# Replacements in a minibinder against a MarR family regulator

The target was a MarR family DNA-binding transcriptional regulator from Paenibacillaceae.

Target sequence: MEVEIKRFHWAAQAFMQTIEFSMQEIIKESGLTRTQLFVLHLIKQHGPCKLAFIAEKMEAKPSAVTVMMDRLENGGYVKRKHDTVDRRAIFVEITEEGEQVMQWMRQQKENMIGVHLSKLTAEELHTVTLILEKLTVGED

Starting binder: SLSPEQLLALRIERAARRLYRQWLRAAGIDDGDDDDDDDDIESLPPAKRAPRERYQSLVITYAV

The predicted pose of the binder on its target:
């Protein structure tokens, strides 16, 4: 039992590290920095965002967030807009171009994972998927 | 209401941020302010660069 747990630990770590190393090339190919992609994810995931929310998630000062928003807006990936209820409130939302780069990232990640999973038979892939889901039950 | 996929992404964001904060505390690093652009790796103290990059990379890898 203890030897099998150690073997599982090393196998899982090796697989996840392989995925993470491959992501570095995908990030490079996007033409955006890691931080820019992280911020685009936040805006896409959470919807239109105030700068304070972004600063909180980035663990960064508002001034750094303002500079980042200027860069992303100049690149065409986000836009600022005023709240229809409180016109002094400014939200940042993702543009169609921002959505496209994030979808491209998702597709490249899925393609890369698919290359690794192609080593499995269909039955093996089905089984390992069920096992992983079993291991994560109750992790809400 | 959020989809199961969106809920998983939120869990990943929270877990990655928690690990970042835990790493800083364990290393005794002040979570103090910096005025520099986060895109500029050289604008962060070296001890903060790797944890910040790790946090962001976890989110990009697993939540996107």
């Amino acid at each position: 039992m203890e030897v099998e747990i150690k073997r599982f630990h090393w196998a899982a770590q090796a697989f996840m590290q392989t995925i993470e190393f491959s992501m570095q090339e995908i990030i490079k190919e996007s033409g955006l920095t890691r931080t820019q992609l992280f911020v685009l994810h936040l805006i896409k995931q959470h919807g239109p965002c105030k700068l304070a929310f972004i600063a909180e998630k980035m663990e960064a000062k508002p001034s750094a967030v303002t500079v980042m928003m200027d860069r992303l807006e100049n690149g065409g990936y986000v836009k600022r807009k005023h709240d229809t209820v409180d016109r002094r409130a400014i939200f940042v939302e993702i543009t169609e171009e921002g959505e496209q780069v994030m979808q491209w990232m998702r597709q490249q990640k899925e393609n890369m994972i698919g290359v690794h999973l192609s080593k499995l038979t269909a039955e093996e892939l089905h089984t390992v998927t069920l096992i992983l889901e079993k291991l994560t039950v109750g992790e809400d | 209401s959020l989809s199961p996929e969106q809920l998983l992404a939120l869990r990943i964001e929270r877990a990655a941020r928690r690990l970042y904060r835990q790493w800083l505390r364990a290393a005794g690093i002040d979570d103090g302010d910096d005025d520099d652009d986060d895109d500029d790796i050289e604008s962060l103290p070296p001890a903060k660069r790797a944890p910040r990059e790790r946090y962001q990379s976890l989110v990009i890898t697993y939540a996107v």

All structures and changes in binding described here came from computation, not from experiment.

## The first helix

The first mutant was R17Q+R21I. In the binder's first helix, Arg17 formed salt bridges with the target's Glu56 and Glu59, close to its like-charged Lys57, while binder Arg21 also paired with target Glu59. In silico, the mutant was about level with the starting design, which remained the incumbent. Gln17 hydrogen-bonded to the target's Glu56 backbone and Glu59, and Ile21 rested against that same Glu59. These contacts, with less repulsion, may have offset the lost salt bridges.

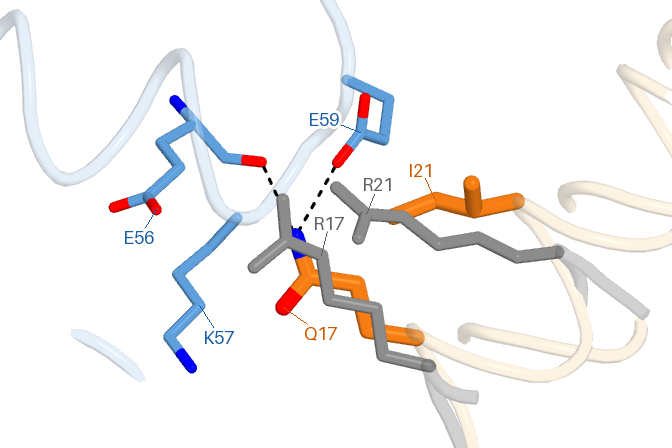
R17Q+R21I, with old side chains in gray, new ones in orange, and target Glu56, Lys57 and Glu59 in blue. Dashes in these pictures mark polar contacts in a single prediction; the text follows the consensus of the predictions, so the two can differ.

E13F+D39N replaced binder Glu13, which hydrogen-bonded to target His41 and His46, and loop residue Asp39, which had no lasting partner. The pair underperformed badly in silico. No reliable bound structure emerged. Phenylalanine cannot supply glutamate's hydrogen bonds, which made it the likelier cause, but neither replacement was tried alone.

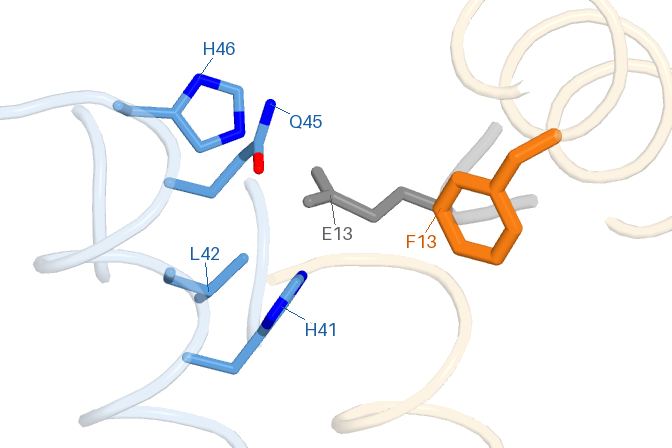
E13F overlaid on the incumbent's pose, with target His41, Leu42, Gln45 and His46.

## The second helix and its flanking loops

Thr61, in the binder's second helix, lay against target Glu20 and Met23 and bonded through its backbone to target Lys109. Replacing it in T61I made little predicted difference. Isoleucine, also branched at the beta carbon, kept all these contacts, suggesting that the hydroxyl was dispensable.

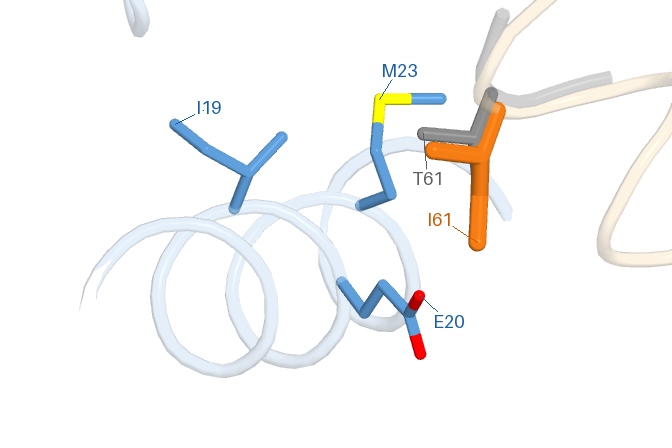
T61I beside target Ile19, Glu20 and Met23.

D34N removed a charge from the binder's acidic loop, where Asp34 only grazed target Lys61. The mutant roughly matched the incumbent in silico. Asn34 found no steady partner, consistent with a peripheral position.

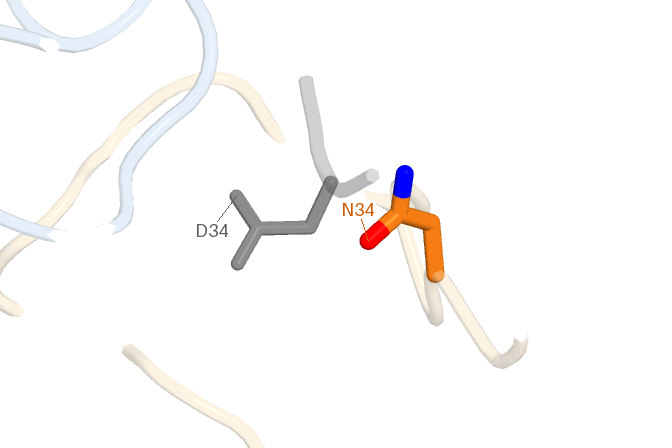
D34N, with the old binder overlaid on the new pose and no target residue near enough to draw.

I60V shortened a second-helix side chain nestled among the target's Ile27, Arg34, Leu37 and Phe38. Predicted binding hardly moved. Val60 lost touch with target Arg34 but kept the hydrophobic neighbours, which apparently sufficed.

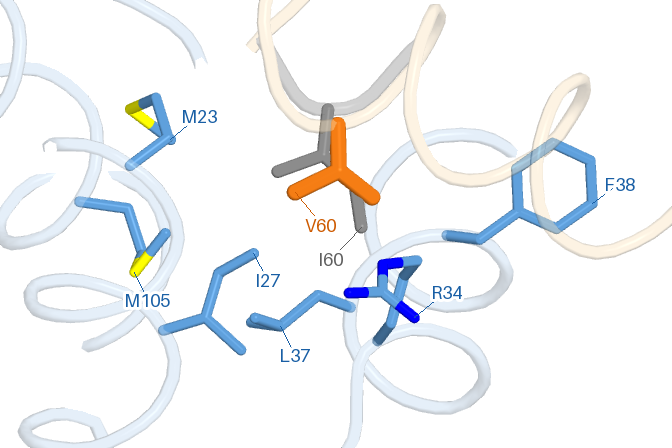
I60V among target Ile27, Arg34, Leu37 and Phe38.

R17N+I60F enlarged that same side chain and removed binder Arg17's salt bridges to target Glu56 and Glu59. In silico it underperformed the incumbent by a wide margin, and the binder could not be placed with confidence. Since glutamine had been tolerated at position 17, crowding by the ring at 60 seemed plausible, although the shorter asparagine could also have contributed.

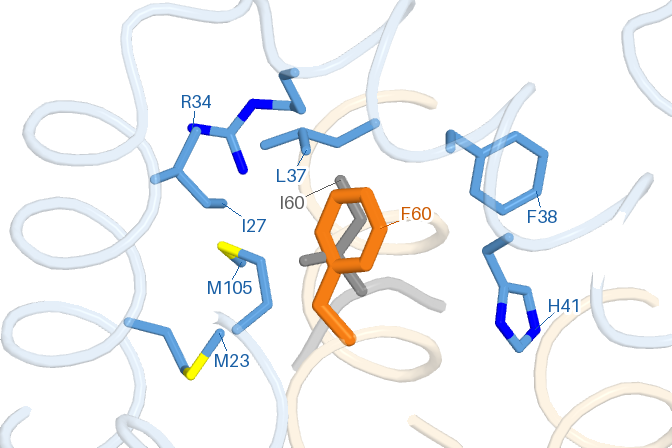
I60F with nearby target residues, including Ile27, Leu37, Phe38 and Met105.

At the binder's C terminus, V64L replaced a valine that touched target His41 and Met102 and made a backbone hydrogen bond to target Lys109. The computed result was essentially a tie. Leu64 kept the bond and leaned on target Met105 instead, seemingly an even trade.

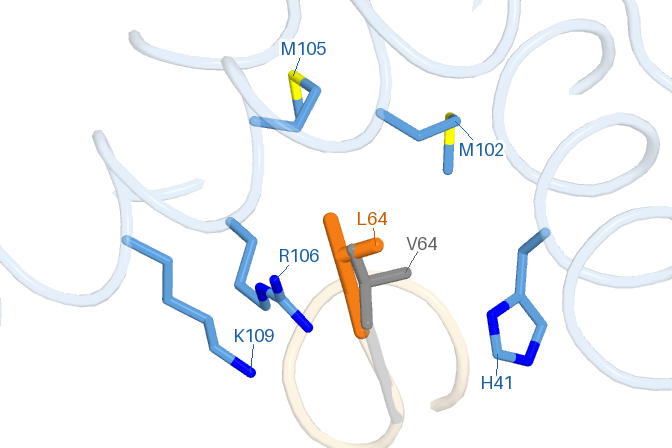
V64L near target His41, Met102, Met105 and Lys109.

D37E+A63V altered loop residue Asp37, which had no stable contact, and second-helix residue Ala63, which just brushed target His41. This mutant underperformed severely in silico, yielding no trustworthy complex. Valine is bulkier than alanine and less suited to a helix, so it may have disturbed this end of the binder, but its effect was not isolated.

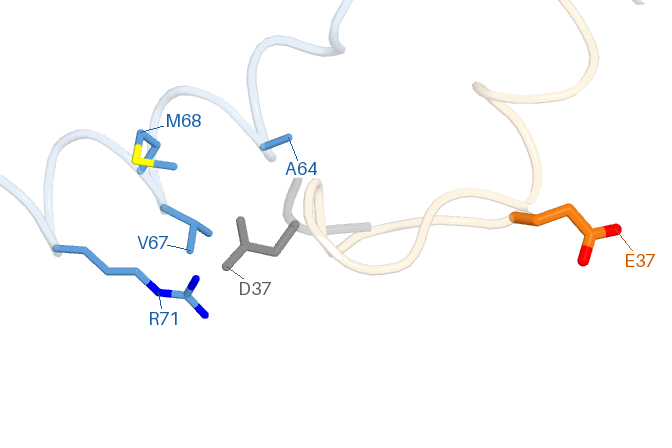
D37E overlaid on the incumbent's pose, with target Ala64, Val67, Met68 and Arg71.

## The ends of the first helix

In Q6A+R21Q, the binder gave up Gln6, whose backbone bonded to target Gln45, and Arg21, which paired with target Glu59. It neither outperformed nor underperformed the incumbent in silico. Ala6 kept the backbone bond, and Gln21 exchanged the salt bridge for a hydrogen bond, again suggesting that position 21 needed no charge.

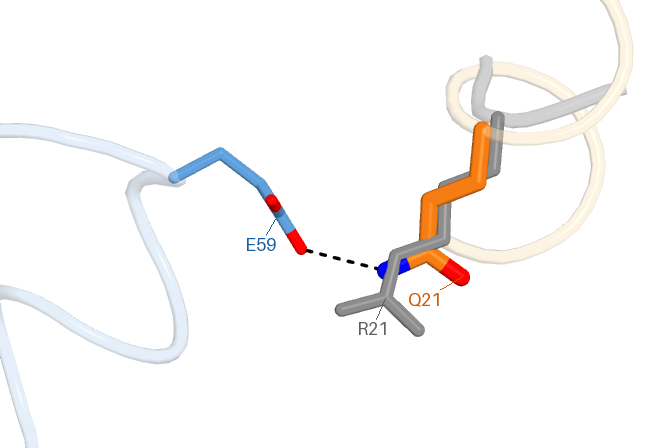
R21Q next to target Glu59.

Q6E put an acid in place of the same glutamine beside target Gln45. The prediction was again much the same. The hydrogen bond survived, as expected for one made by the binder's main chain.

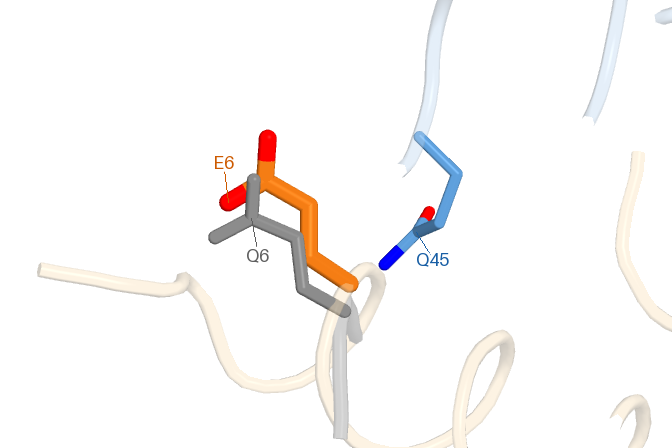
Q6E next to target Gln45.

## The acidic loop and the face of the second helix

D33Y introduced an aromatic ring at binder Asp33, which had no persistent target contact. The mutant kept pace with the incumbent in silico. Tyr33 settled against target Glu59 and Ala60, so extra contact alone did not ensure a predicted gain.

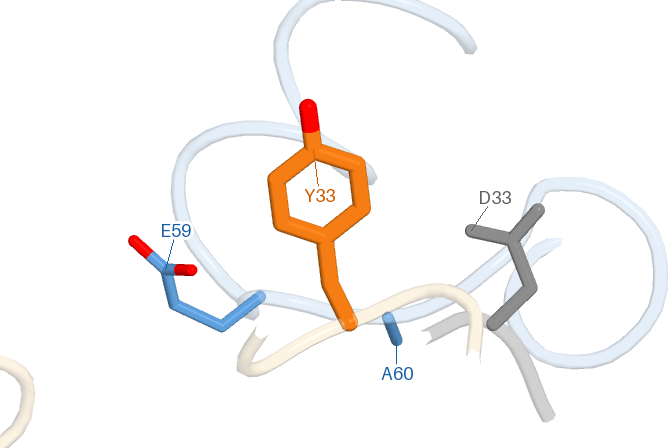
D33Y by target Glu59 and Ala60, with the old binder overlaid on the new pose.

Q56Y replaced a second-helix glutamine that lay against target Arg34, Thr35 and Phe38 and hydrogen-bonded to that threonine. It outperformed the starting design in silico and became the incumbent. Tyr56 still touched target Thr35 and Phe38, but also reached target Met58 and bonded to its backbone. Meanwhile, binder Glu42 gained contacts with the target's Thr35, Met68 and Arg71. Fuller packing by the ring, a better-seated loop, or both may have been responsible.

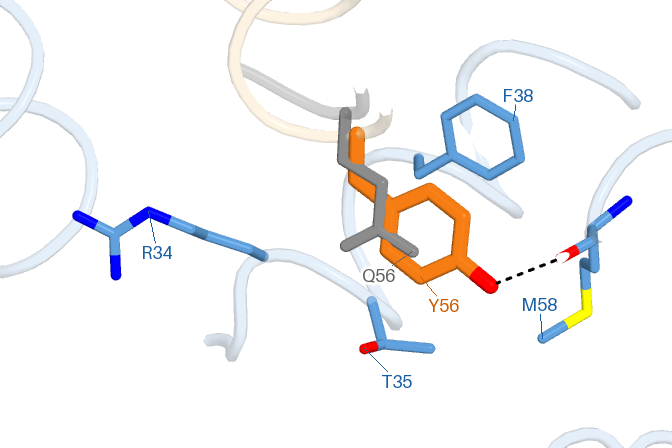
Q56Y among target Arg34, Thr35, Phe38 and Met58.

With Tyr56 carried forward, I41L changed a binder loop residue that touched target Ala64. Computed binding stayed about where it was. Leu41 additionally reached target Thr35, Met58 and Ala60, but binder Glu42 slipped off that threonine, perhaps cancelling any benefit.

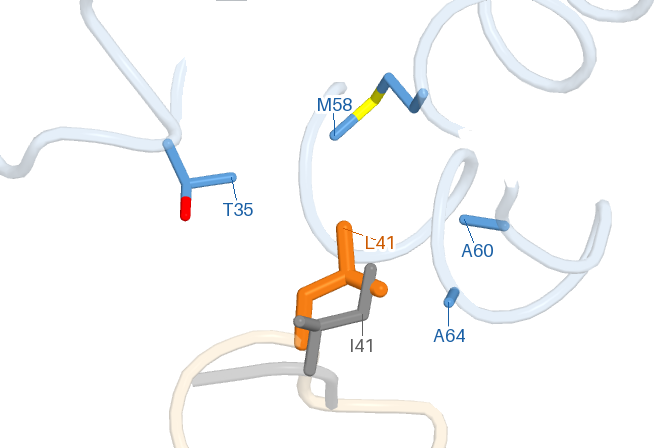
I41L with target Thr35, Met58, Ala60 and Ala64.

D39S+V64I replaced binder Asp39, now hydrogen-bonded to target Ser63, and the terminal valine against target His41 and Met102. In silico there was little to separate it from the incumbent. Ile64 added a contact with target Arg106, while Ser39 only skimmed the surface and binder Asp40 lost its salt bridge to target Arg71. Gains and losses may have balanced.

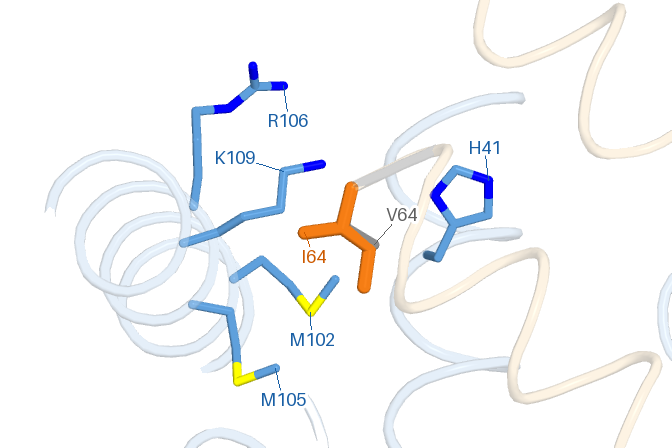
V64I near target His41, Met102, Arg106 and Lys109.

Y56E swapped the binder's tyrosine, lying against target Thr35, Phe38 and Met58, for an acid. The mutant performed on a par with the incumbent in silico, and Tyr56 stayed. Glu56 made the original glutamine's contacts plus a salt bridge to target Arg34, and the binder's loop gained contacts with target Lys61. A ring was therefore probably not essential: charge pairing seemed to serve about as well.

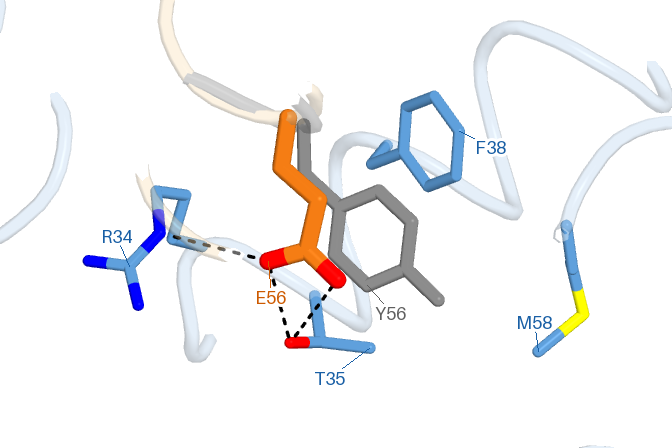
Y56E among target Arg34, Thr35, Phe38 and Met58.

E42D+Y55R changed both loop and helix. Binder Glu42 had contacted target Thr33, Thr35, Met68 and Arg71, while binder Tyr55 lay on target Phe38 and bonded to the backbone of target Lys57. The combination outperformed the incumbent in silico and took its place. The shorter Asp42 gave up the target's Met68 and Arg71 but hydrogen-bonded to both threonines. Arg55 bonded to the backbones of target Lys57 and Met58, where a helix ends and exposed carbonyls suit a positive hydrogen-bond donor. Binder Arg52 also took over the bond to target Met58 from Tyr56. Either replacement, or both, could have produced the gain.

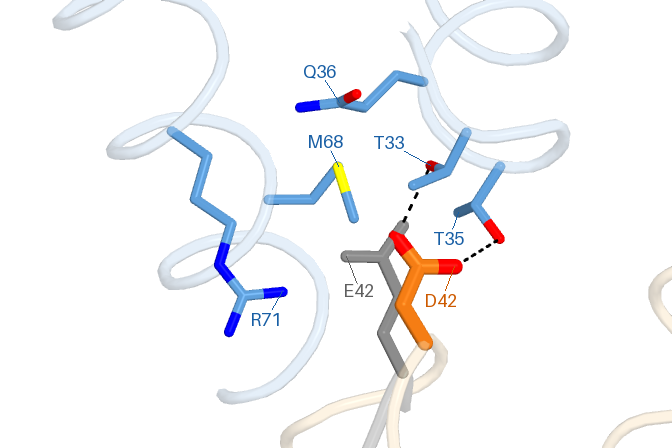
E42D with target Thr33, Thr35, Gln36, Met68 and Arg71.

D40E+A63F lengthened binder Asp40, the salt-bridge partner of target Arg71, and enlarged binder Ala63, in marginal contact with target His41. It underperformed the new incumbent heavily in silico, with no dependable pose to inspect. As with A63V, limited room at position 63 was a reasonable suspicion, but an accompanying loop replacement again left the cause open.

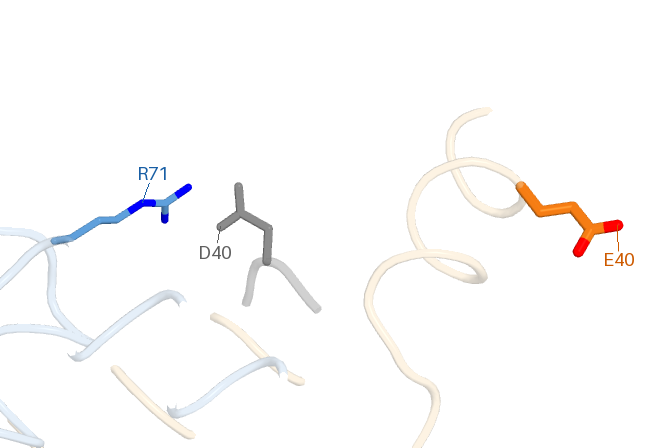
D40E overlaid on the incumbent's pose, beside target Arg71.

## The interface as a whole

The best design carried E42D+Y55R+Q56Y. It far outperformed the starting binder in silico, and its interface was predicted with confidence.

Final binder: SLSPEQLLALRIERAARRLYRQWLRAAGIDDGDDDDDDDDIDSLPPAKRAPRERRYSLVITYAV

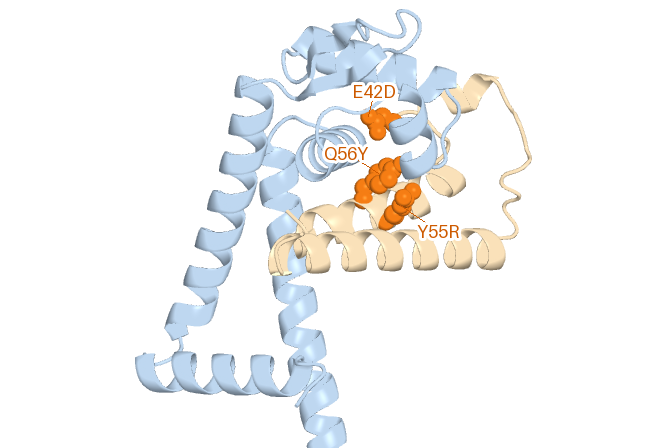
The final complex, with the target in pale blue, the binder in pale orange and the side chains of E42D+Y55R+Q56Y as orange spheres.

The predictions favored a second helix lying across the target's Arg34, Leu37 and Phe38, with an aliphatic residue, isoleucine or valine, at binder position 60. At position 56, tyrosine did better than glutamine, and glutamate did about as well as tyrosine. They also favored Asp42 and Arg55 together: a short acid for the target's Thr33 and Thr35, and a long donor for its backbone at Lys57 and Met58.

Around this centre, the best design kept binder Glu13 on target His41 and His46, and binder Val64 on target Met102 and Lys109, where leucine or isoleucine also served. Binder positions 6, 21, 33, 34, 41 and 61 accepted the replacements tried without predicted benefit.

The changes to avoid were phenylalanine at 13 or 60, and valine or phenylalanine in place of Ala63. Each appeared only alongside another replacement, so the blame remained an inference, but the predictions were most consistent with a hydrogen-bonding acid at 13, a modest hydrophobic side chain at 60 and a small one at 63.